# A nanobody against a bacterial response regulator

Our target comes from a bacterial response regulator, and the sequence may represent just one domain of the protein. The site combines an N-terminal strand (L3 to I5), helical residues including K7, E8, M33 and E34, and loop residues such as H2, N35 to V38, Y80, I91 and S93.

wait

Target sequence: MHLTIEKENLVVKRGDEVINLTKREYELLLTLMENINVVLARDVLLNKVWGYESEVETNVVDVYIRYLRNKIDRPGEKSYIQTVRGTGYVIRS

Starting nanobody: QVQLVESVGGLVQPGDSLRLSCAASGPFTGNAYFAWFRQVPGKEREFVSHISSSGSPNYADSVEGRFTISRDSAKRTVYLQMNTLAPEDTAAYYCAASLLISIYIPRSSSYDSWGQGTLVTVSS

Predicted structure:
């Protein structure tokens, strides 16, 4: 199953299936996919996706990762987004 | 579709450095994802390096630490700096591009635009 983003049209697909994301979910996924194989710390993700408005709570990142997984992952298969305990998240190729 | 033209390669000695460039043109090149592949006759194209539209690089294990990919958005050019070249680096080098972000960055099928290739020879 190929997870892809067409940046020009803001389209996220898994294979041929279009996946509808909120603005924050899209920005979080795009940030991870622009940085394949780079572990991004929670505070880095918070700053990149929520910017100044999110200075107080890093757990919002964990909540939105859960939202993303519920929408993009296939049942019974390994998640596209890997947790690195104590650090953050990564999408590996 | 993105059009790609590689610089002239070369013949070098073991331990030398060489920089390849790839000039990109066409619509939406600023959002494109670029890669370098290489091919020895009789073998499949081998992934060398990738750079995302935000400039995040990835490397094959065989070149990590020796090769550096970079891009210059203003010049619409992608570079491959190859240091500490060895005879096993001898190959035709190809620039490749895609307008889609995919998790399958080492696969040649993830790229829909290709240069004609340029030969790099490291003497044995």
């Amino acid at each position: 199953m190929h997870l892809t983003i067409e940046k020009e049209n803001l389209v996220v697909k898994r294979g041929d299936e279009v996946i509808n994301l909120t603005k924050r979910e899209y920005e979080l996924l795009l940030t991870l996919m622009e940085n394949i194989n780079v572990v991004l710390a929670r505070d880095v993700l918070l700053n990149k996706v929520w910017g100044y408005e999110s200075e107080v709570e890093t757990n919002v990142v964990d909540v939105y990762i859960r939202y993303l997984r519920n929408k993009i992952d296939r049942p019974g298969e390994k998640s596209y987004i890997q947790t690195v305990r104590g650090t953050g998240y990564v999408i590996r190729s | 579709q993105v059009q790609l033209v590689e610089s002239v390669g070369g013949l070098v000695q073991p331990g030398d450095s060489l920089r390849l460039s790839c000039a990109a043109s066409g619509p939406f090149t600023g959002n494109a994802y670029f890669a370098w592949f290489r091919q020895v006759p009789g073998k499949e194209r081998e992934f060398v390096s990738h750079i995302s539209s935000s400039g995040s690089p990835n490397y094959a294990d065989s070149v990590e630490g020796r090769f550096t990919i970079s891009r210059d958005s203003a010049k619409r050019t992608v570079y491959l700096q190859m240091n500490t070249l060895a005879p096993e680096d001898t190959a035709a080098y190809y620039c490749a591009a895609s307008l889609l972000i995919s998790i399958y960055i080492p696969r040649s099928s993830s790229y829909d635009s290709w240069g004609q290739g340029t030969l790099v020879t490291v003497s044995s």

Nanobody positions are numbered sequentially along the chain. All the structures and effects we discuss are computed by a predictive model, and none is measured.

At the start, the binder's CDR1 reaches target E8 and E34, CDR2 gathers around E34 and the loop after it, and CDR3 lies along the N-terminal strand. Each trial modifies the working design, meaning the best nanobody so far.

## CDR2 and the surroundings of E34

Trial 1 is S53→T + S54→V + L100→I, and predicted binding is improved. In CDR2, T53 keeps a side-chain hydrogen bond to target E34 but lacks the serine's bonds to K7 and from its own backbone. V54 trades hydrogen bonding with E34 for nonpolar contact. In CDR3, I100 reaches target T4 as well as E6, and I103 gains a backbone hydrogen bond with target L3. Better packing may outweigh the lost polar contacts, though no single substitution can take the credit. All three enter the working design.

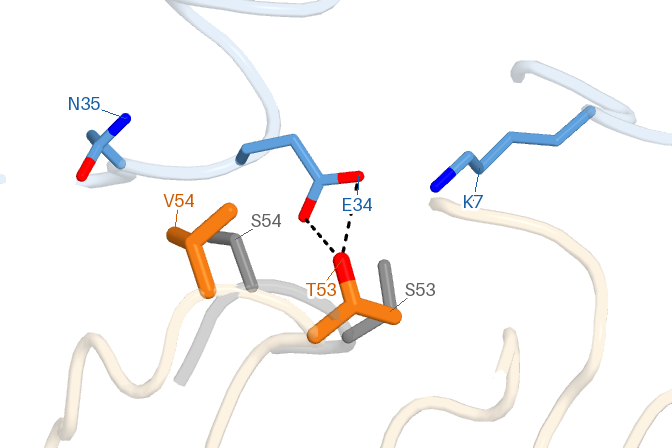
S53→T and S54→V near target K7, E34 and N35, with old side chains in gray, new ones in orange and target residues in blue. In every panel, a dashed line is a polar contact in that particular model; only those that persist from model to model count as bonds in the text.

With N31→A + V54→L in trial 2, predicted binding is sharply reduced. N31 in CDR1 only grazes target K7 and E8, and alanine makes no lasting contact. L54 still lies against target E34, but binder S52 no longer does. Perhaps the longer leucine crowds its neighbour. We keep neither substitution.

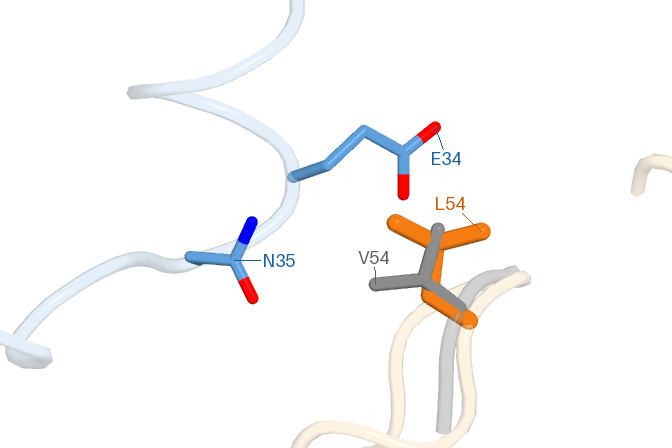
V54→L beside target E34 and N35.

Trial 3 makes just I101→L, which improves predicted binding. This CDR3 residue keeps its backbone hydrogen bond with target I5, while its side chain shifts from I5, K7 and M33 to M33 and E34. Binder S52 and T53 recover hydrogen bonds to E34, and I103 reaches M33. The two side chains are isomers, so shape is the likely explanation: leucine branches farther from the backbone and seems to sit better against the helix. L101 is carried forward.

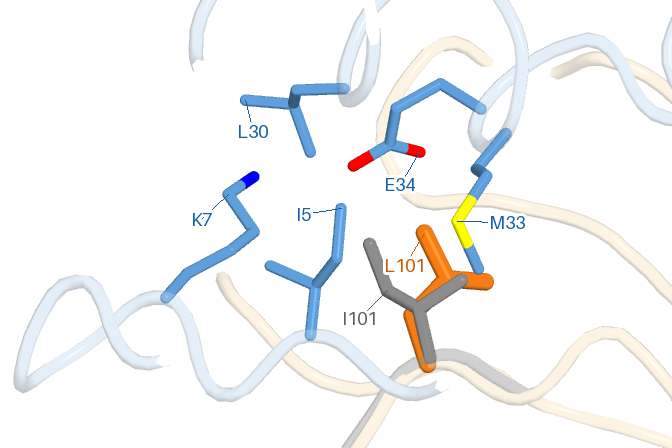
I101→L among target I5, K7, L30, M33 and E34.

In trial 4, T53→P reduces predicted binding by a large margin. In the working design, threonine hydrogen-bonds to target K7 and E34, with its backbone also engaging E34. Proline has neither a hydroxyl nor a backbone NH, and it merely brushes both residues. Binder Y33 and S52 lose hydrogen bonds to E34 too, suggesting that these polar contacts support one another. Threonine stays.

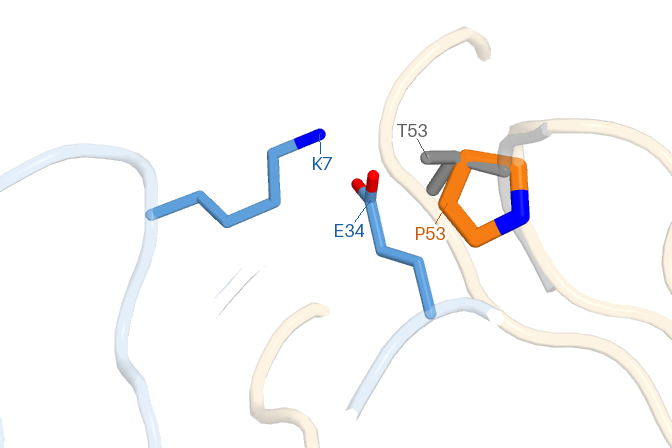
T53→P facing target K7 and E34.

Trial 5 combines Y33→V + S52→D + P106→R, and predicted binding is reduced. Y33 in CDR1 touches target K7 and hydrogen-bonds to E34, whereas the short valine has no stable partner. D52 remains against E34 but loses the serine's hydrogen bonds, and an acid is probably a poor neighbour for glutamate. R106 in CDR3, like the proline, hardly meets target S93. The working design is unaltered.

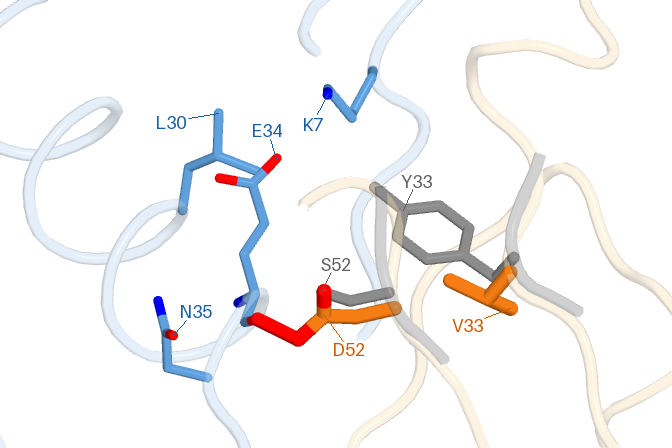
S52→D and Y33→V with target K7, L30, E34 and N35.

## CDR3 along the strand and hydrophobic patch

For L101→I + I103→R + I105→L, trial 6, predicted binding is greatly reduced. I101 returns to its earlier contacts with target I5, K7 and M33. I103 normally pairs with the backbone of target L3 and nestles among L3, M33, I36 and Y80, but arginine moves away to I91, R92 and S93. L105 loses the isoleucine's hold on target I36 and S93. A charged side chain plausibly suits this hydrophobic patch poorly, although position 101 also undoes a known gain. We discard the set.

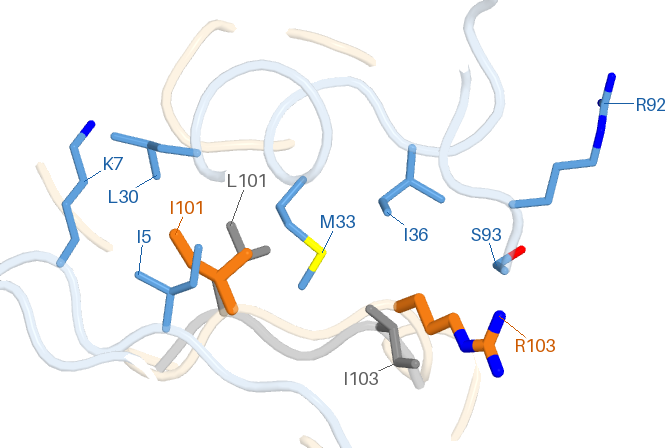
I103→R and L101→I with target I5, K7, L30, M33, I36, R92 and S93.

Trial 7, L101→Q + I105→R, also leaves predicted binding much reduced. The original side chains provide nonpolar contact, L101 with target M33 and E34, and I105 with I36 and S93. Polar replacements may be costly there, but the complex cannot be placed with confidence, so we cannot describe their contacts. Neither is kept.

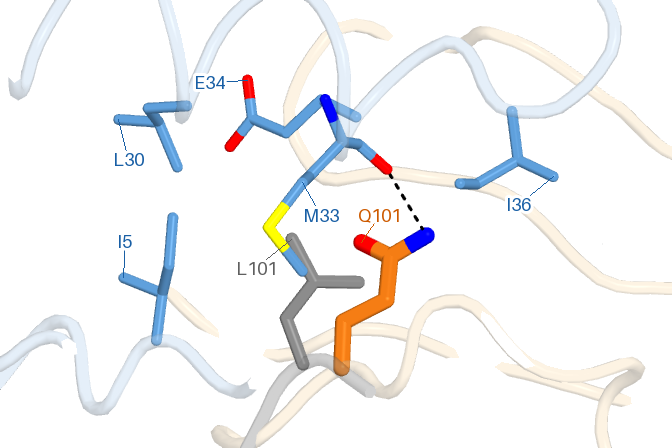
L101→Q with target I5, L30, M33, E34 and I36.

Trial 8 introduces N31→Y + S52→H + Y104→H, and predicted binding is heavily reduced. In the working design, N31 hydrogen-bonds to target E8, S52 to E34, and Y104 in CDR3 to the backbone of M1 while resting against M1 and H2. Again the modelled arrangement is unreliable. With every CDR altered, we cannot locate the damage, and we drop all three.

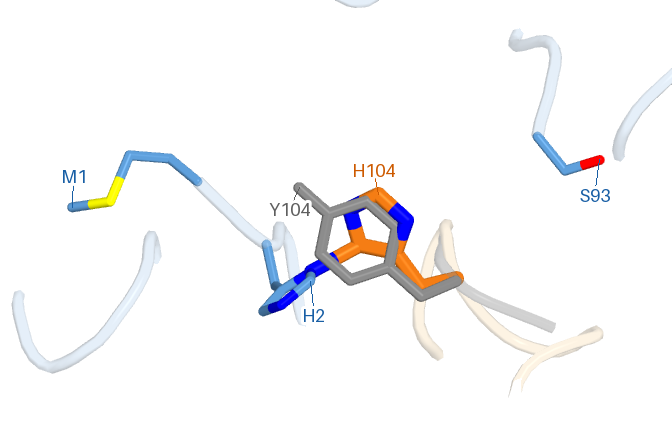
Y104→H near target M1, H2 and S93.

In trial 9, T53→H + L101→I + P106→L gives strongly reduced predicted binding. H53 keeps a hydrogen bond to target K7 but none to E34, and binder S52 loses its bond to the E34 side chain. I101 resumes its old contacts, and L106 stays marginal beside target S93. A bulky ring at 53 may disrupt the bonding around E34, on top of the loss of leucine at 101. The working design stands.

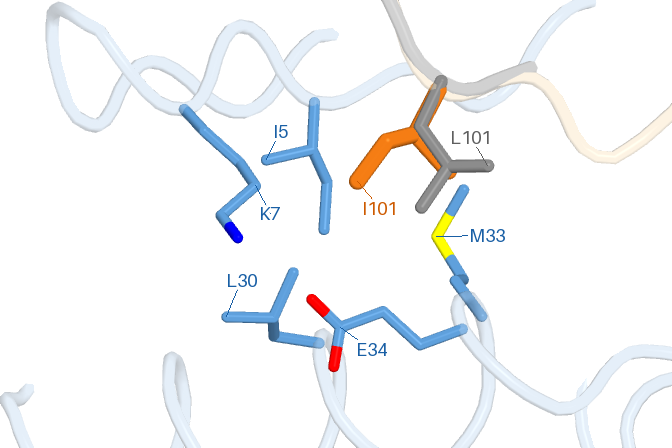
L101→I beside target I5, K7, L30, M33 and E34.

## The rim of the site and the loop after E34

Trial 10 pairs F28→H + S56→F, and predicted binding is reduced substantially. H28 in CDR1 keeps contact with target E8 and adds a hydrogen bond. F56 in CDR2 lies against target V38, where serine touched N35. These look reasonable locally, yet binder Y33 loses its hold on E34 and S52 loses a hydrogen bond to it. Gains at the rim apparently cost more at the centre, and we take neither substitution.

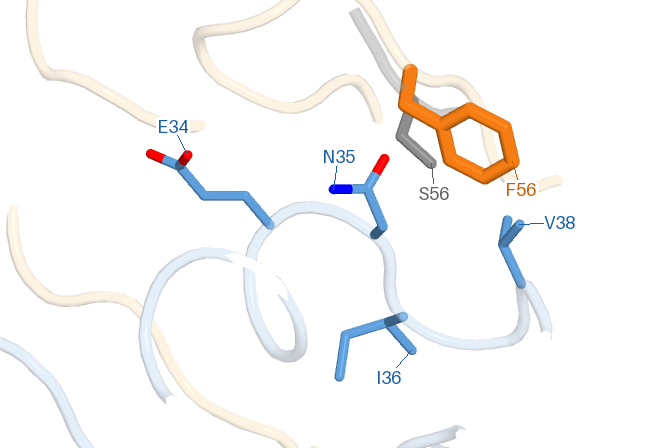
S56→F alongside target E34, N35, I36 and V38.

Trial 11 tests L99→H + I103→R + I105→F in CDR3, with predicted binding again far reduced. Position 99 only skims the target with either residue, and F105 retains contact with target I36 and S93, though without the backbone hydrogen bond. R103 keeps only Y80, giving up L3, M33, I36 and its backbone bonds. That makes arginine the leading suspect, though it is never tested alone. The set is rejected.

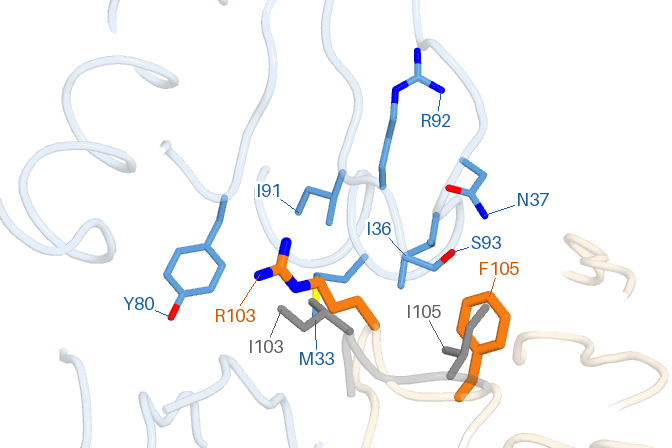
I103→R and I105→F with target M33, I36, N37, Y80, I91, R92 and S93.

With S56→R + I105→L + P106→N in trial 12, predicted binding is reduced. R56 hydrogen-bonds to target N35 and reaches V38. L105 reproduces the isoleucine's contacts with target I36 and S93, and N106 loses what was only a faint touch on S93. These contacts do not explain the decline. Nothing is carried forward.

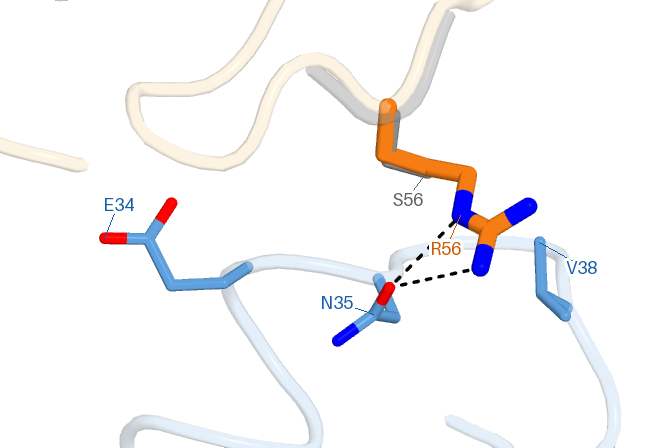
S56→R next to target E34, N35 and V38.

Trial 13 shortens one side chain, I103→V, and predicted binding is essentially unchanged. Valine keeps the backbone hydrogen bonds to target L3 and S93 and the packing with L3, M33 and Y80, losing only I36. A slightly smaller branched, nonpolar residue seems sufficient here. With no gain, isoleucine remains.

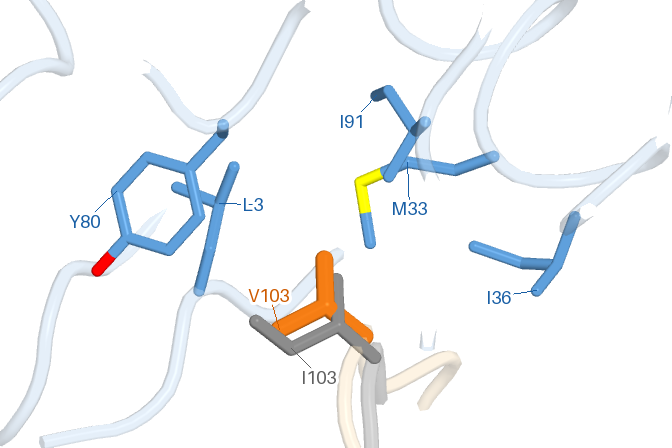
I103→V among target L3, M33, I36, Y80 and I91.

Trial 14, N31→G, likewise leaves predicted binding about where it was. Glycine gives up the hydrogen bond to target E8, so that bond appears dispensable. This also hints that V54→L was the costlier substitution in trial 2, although alanine is not glycine and the background differs. We retain N31.

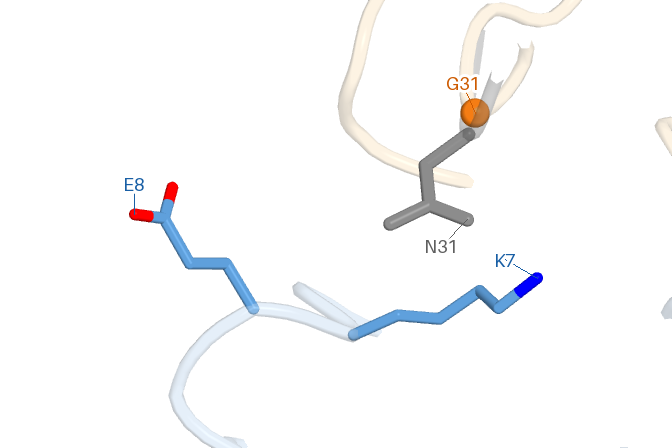
N31→G near target K7 and E8.

## Contacts with K7, E34 and the N-terminus

In trial 15, T53→S + P106→S improves predicted binding. Back at its starting identity, S53 makes the same hydrogen bonds to target K7 and E34 as threonine, and S106 remains peripheral to S93. The gains appear in CDR1, where N31 now touches K7 and Y33 hydrogen-bonds to it. Removing a methyl group or freeing the CDR3 backbone could let the loops settle, but we cannot separate the two. Both join the working design.

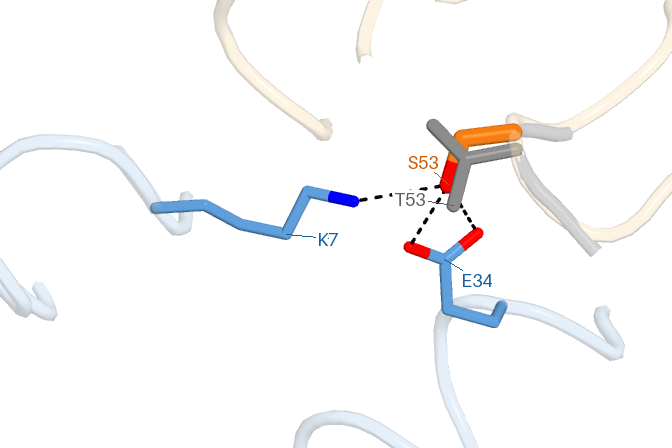
T53→S facing target K7 and E34.

Trial 16 brings F28→K + V54→D + I105→Q, and predicted binding is markedly reduced. K28 forms a salt bridge with target E8, but D54 puts a negative charge close to E34. Q105 touches target I36 and no longer S93. Binder Y33 and S52 also lose hydrogen bonds, to K7 and E34 respectively. Repulsion at E34 is a plausible cause, and the salt bridge does not rescue the combination. We keep none of it.

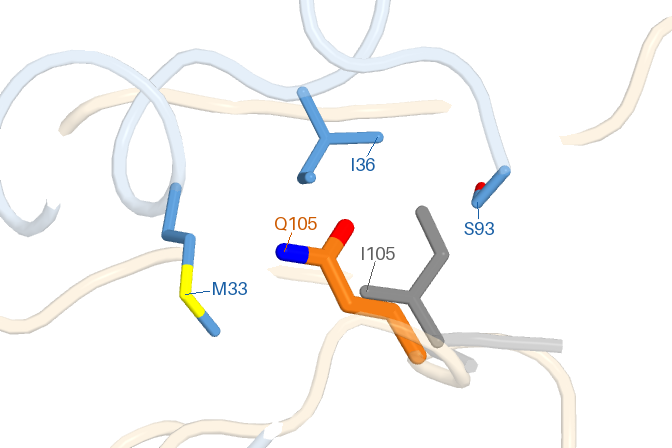
I105→Q with target M33, I36 and S93.

Trial 17 is Y104→G, and predicted binding is improved. Tyrosine lies against target M1 and H2 and hydrogen-bonds to the M1 backbone, while glycine scarcely reaches H2. But binder I103 now touches H2, and R107 both contacts it and hydrogen-bonds to it. Removing the ring, or making the backbone more flexible, probably lets these neighbours move in. G104 is adopted.

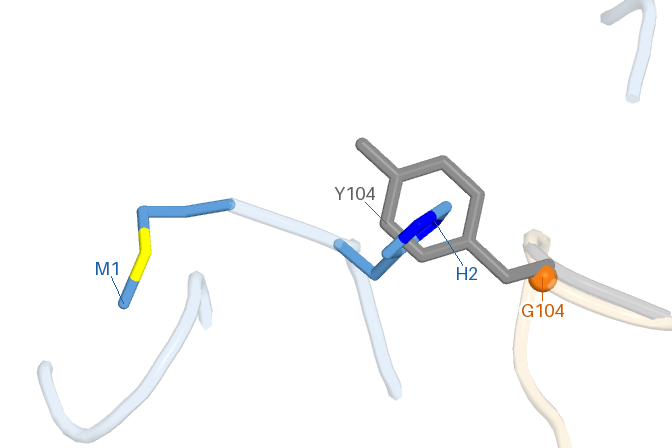
Y104→G beside target M1 and H2.

## The interface as a whole

The best design overall is the one from trial 17, which differs from the start by S54→V + L100→I + I101→L + Y104→G + P106→S. Its predicted binding is greatly improved over the starting nanobody, and its interface is modelled with confidence.

Final nanobody: QVQLVESVGGLVQPGDSLRLSCAASGPFTGNAYFAWFRQVPGKEREFVSHISSVGSPNYADSVEGRFTISRDSAKRTVYLQMNTLAPEDTAAYYCAASLILSIGISRSSSYDSWGQGTLVTVSS

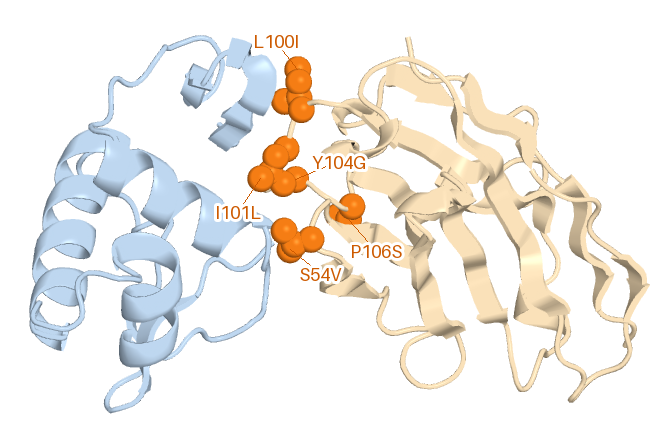
The whole final complex, with the target in pale blue, the binder in pale orange and side chains that differ from the start as orange spheres.

So what does this target want? Around its K7 and E34, the predictions favor uncharged hydrogen-bonding residues: binder Y33, S52 and a small hydroxyl-bearing side chain at 53, with compact V54 alongside. Binder F28, S56 and N58 cover the rim at target E8 and N35 to N37, while N31 appears optional.

Along the target's strand and hydrophobic patch, they favor backbone pairing from binder 101 and 103, supported by aliphatic side chains: I100, leucine over isoleucine at 101, isoleucine or valine at 103, and I105. Glycine at 104 is preferred to tyrosine, apparently giving R107 access to target H2.

The predictions argue most directly against proline at 53. Less certainly, because these were tested in combinations, they disfavor acids or bulkier residues at 52 to 54, loss of the tyrosine at 33, large side chains at 56, and polar or charged residues at 101, 103 and 105. Above all, they favor preserving the E34 network and the CDR3 packing over adding contacts at the rim.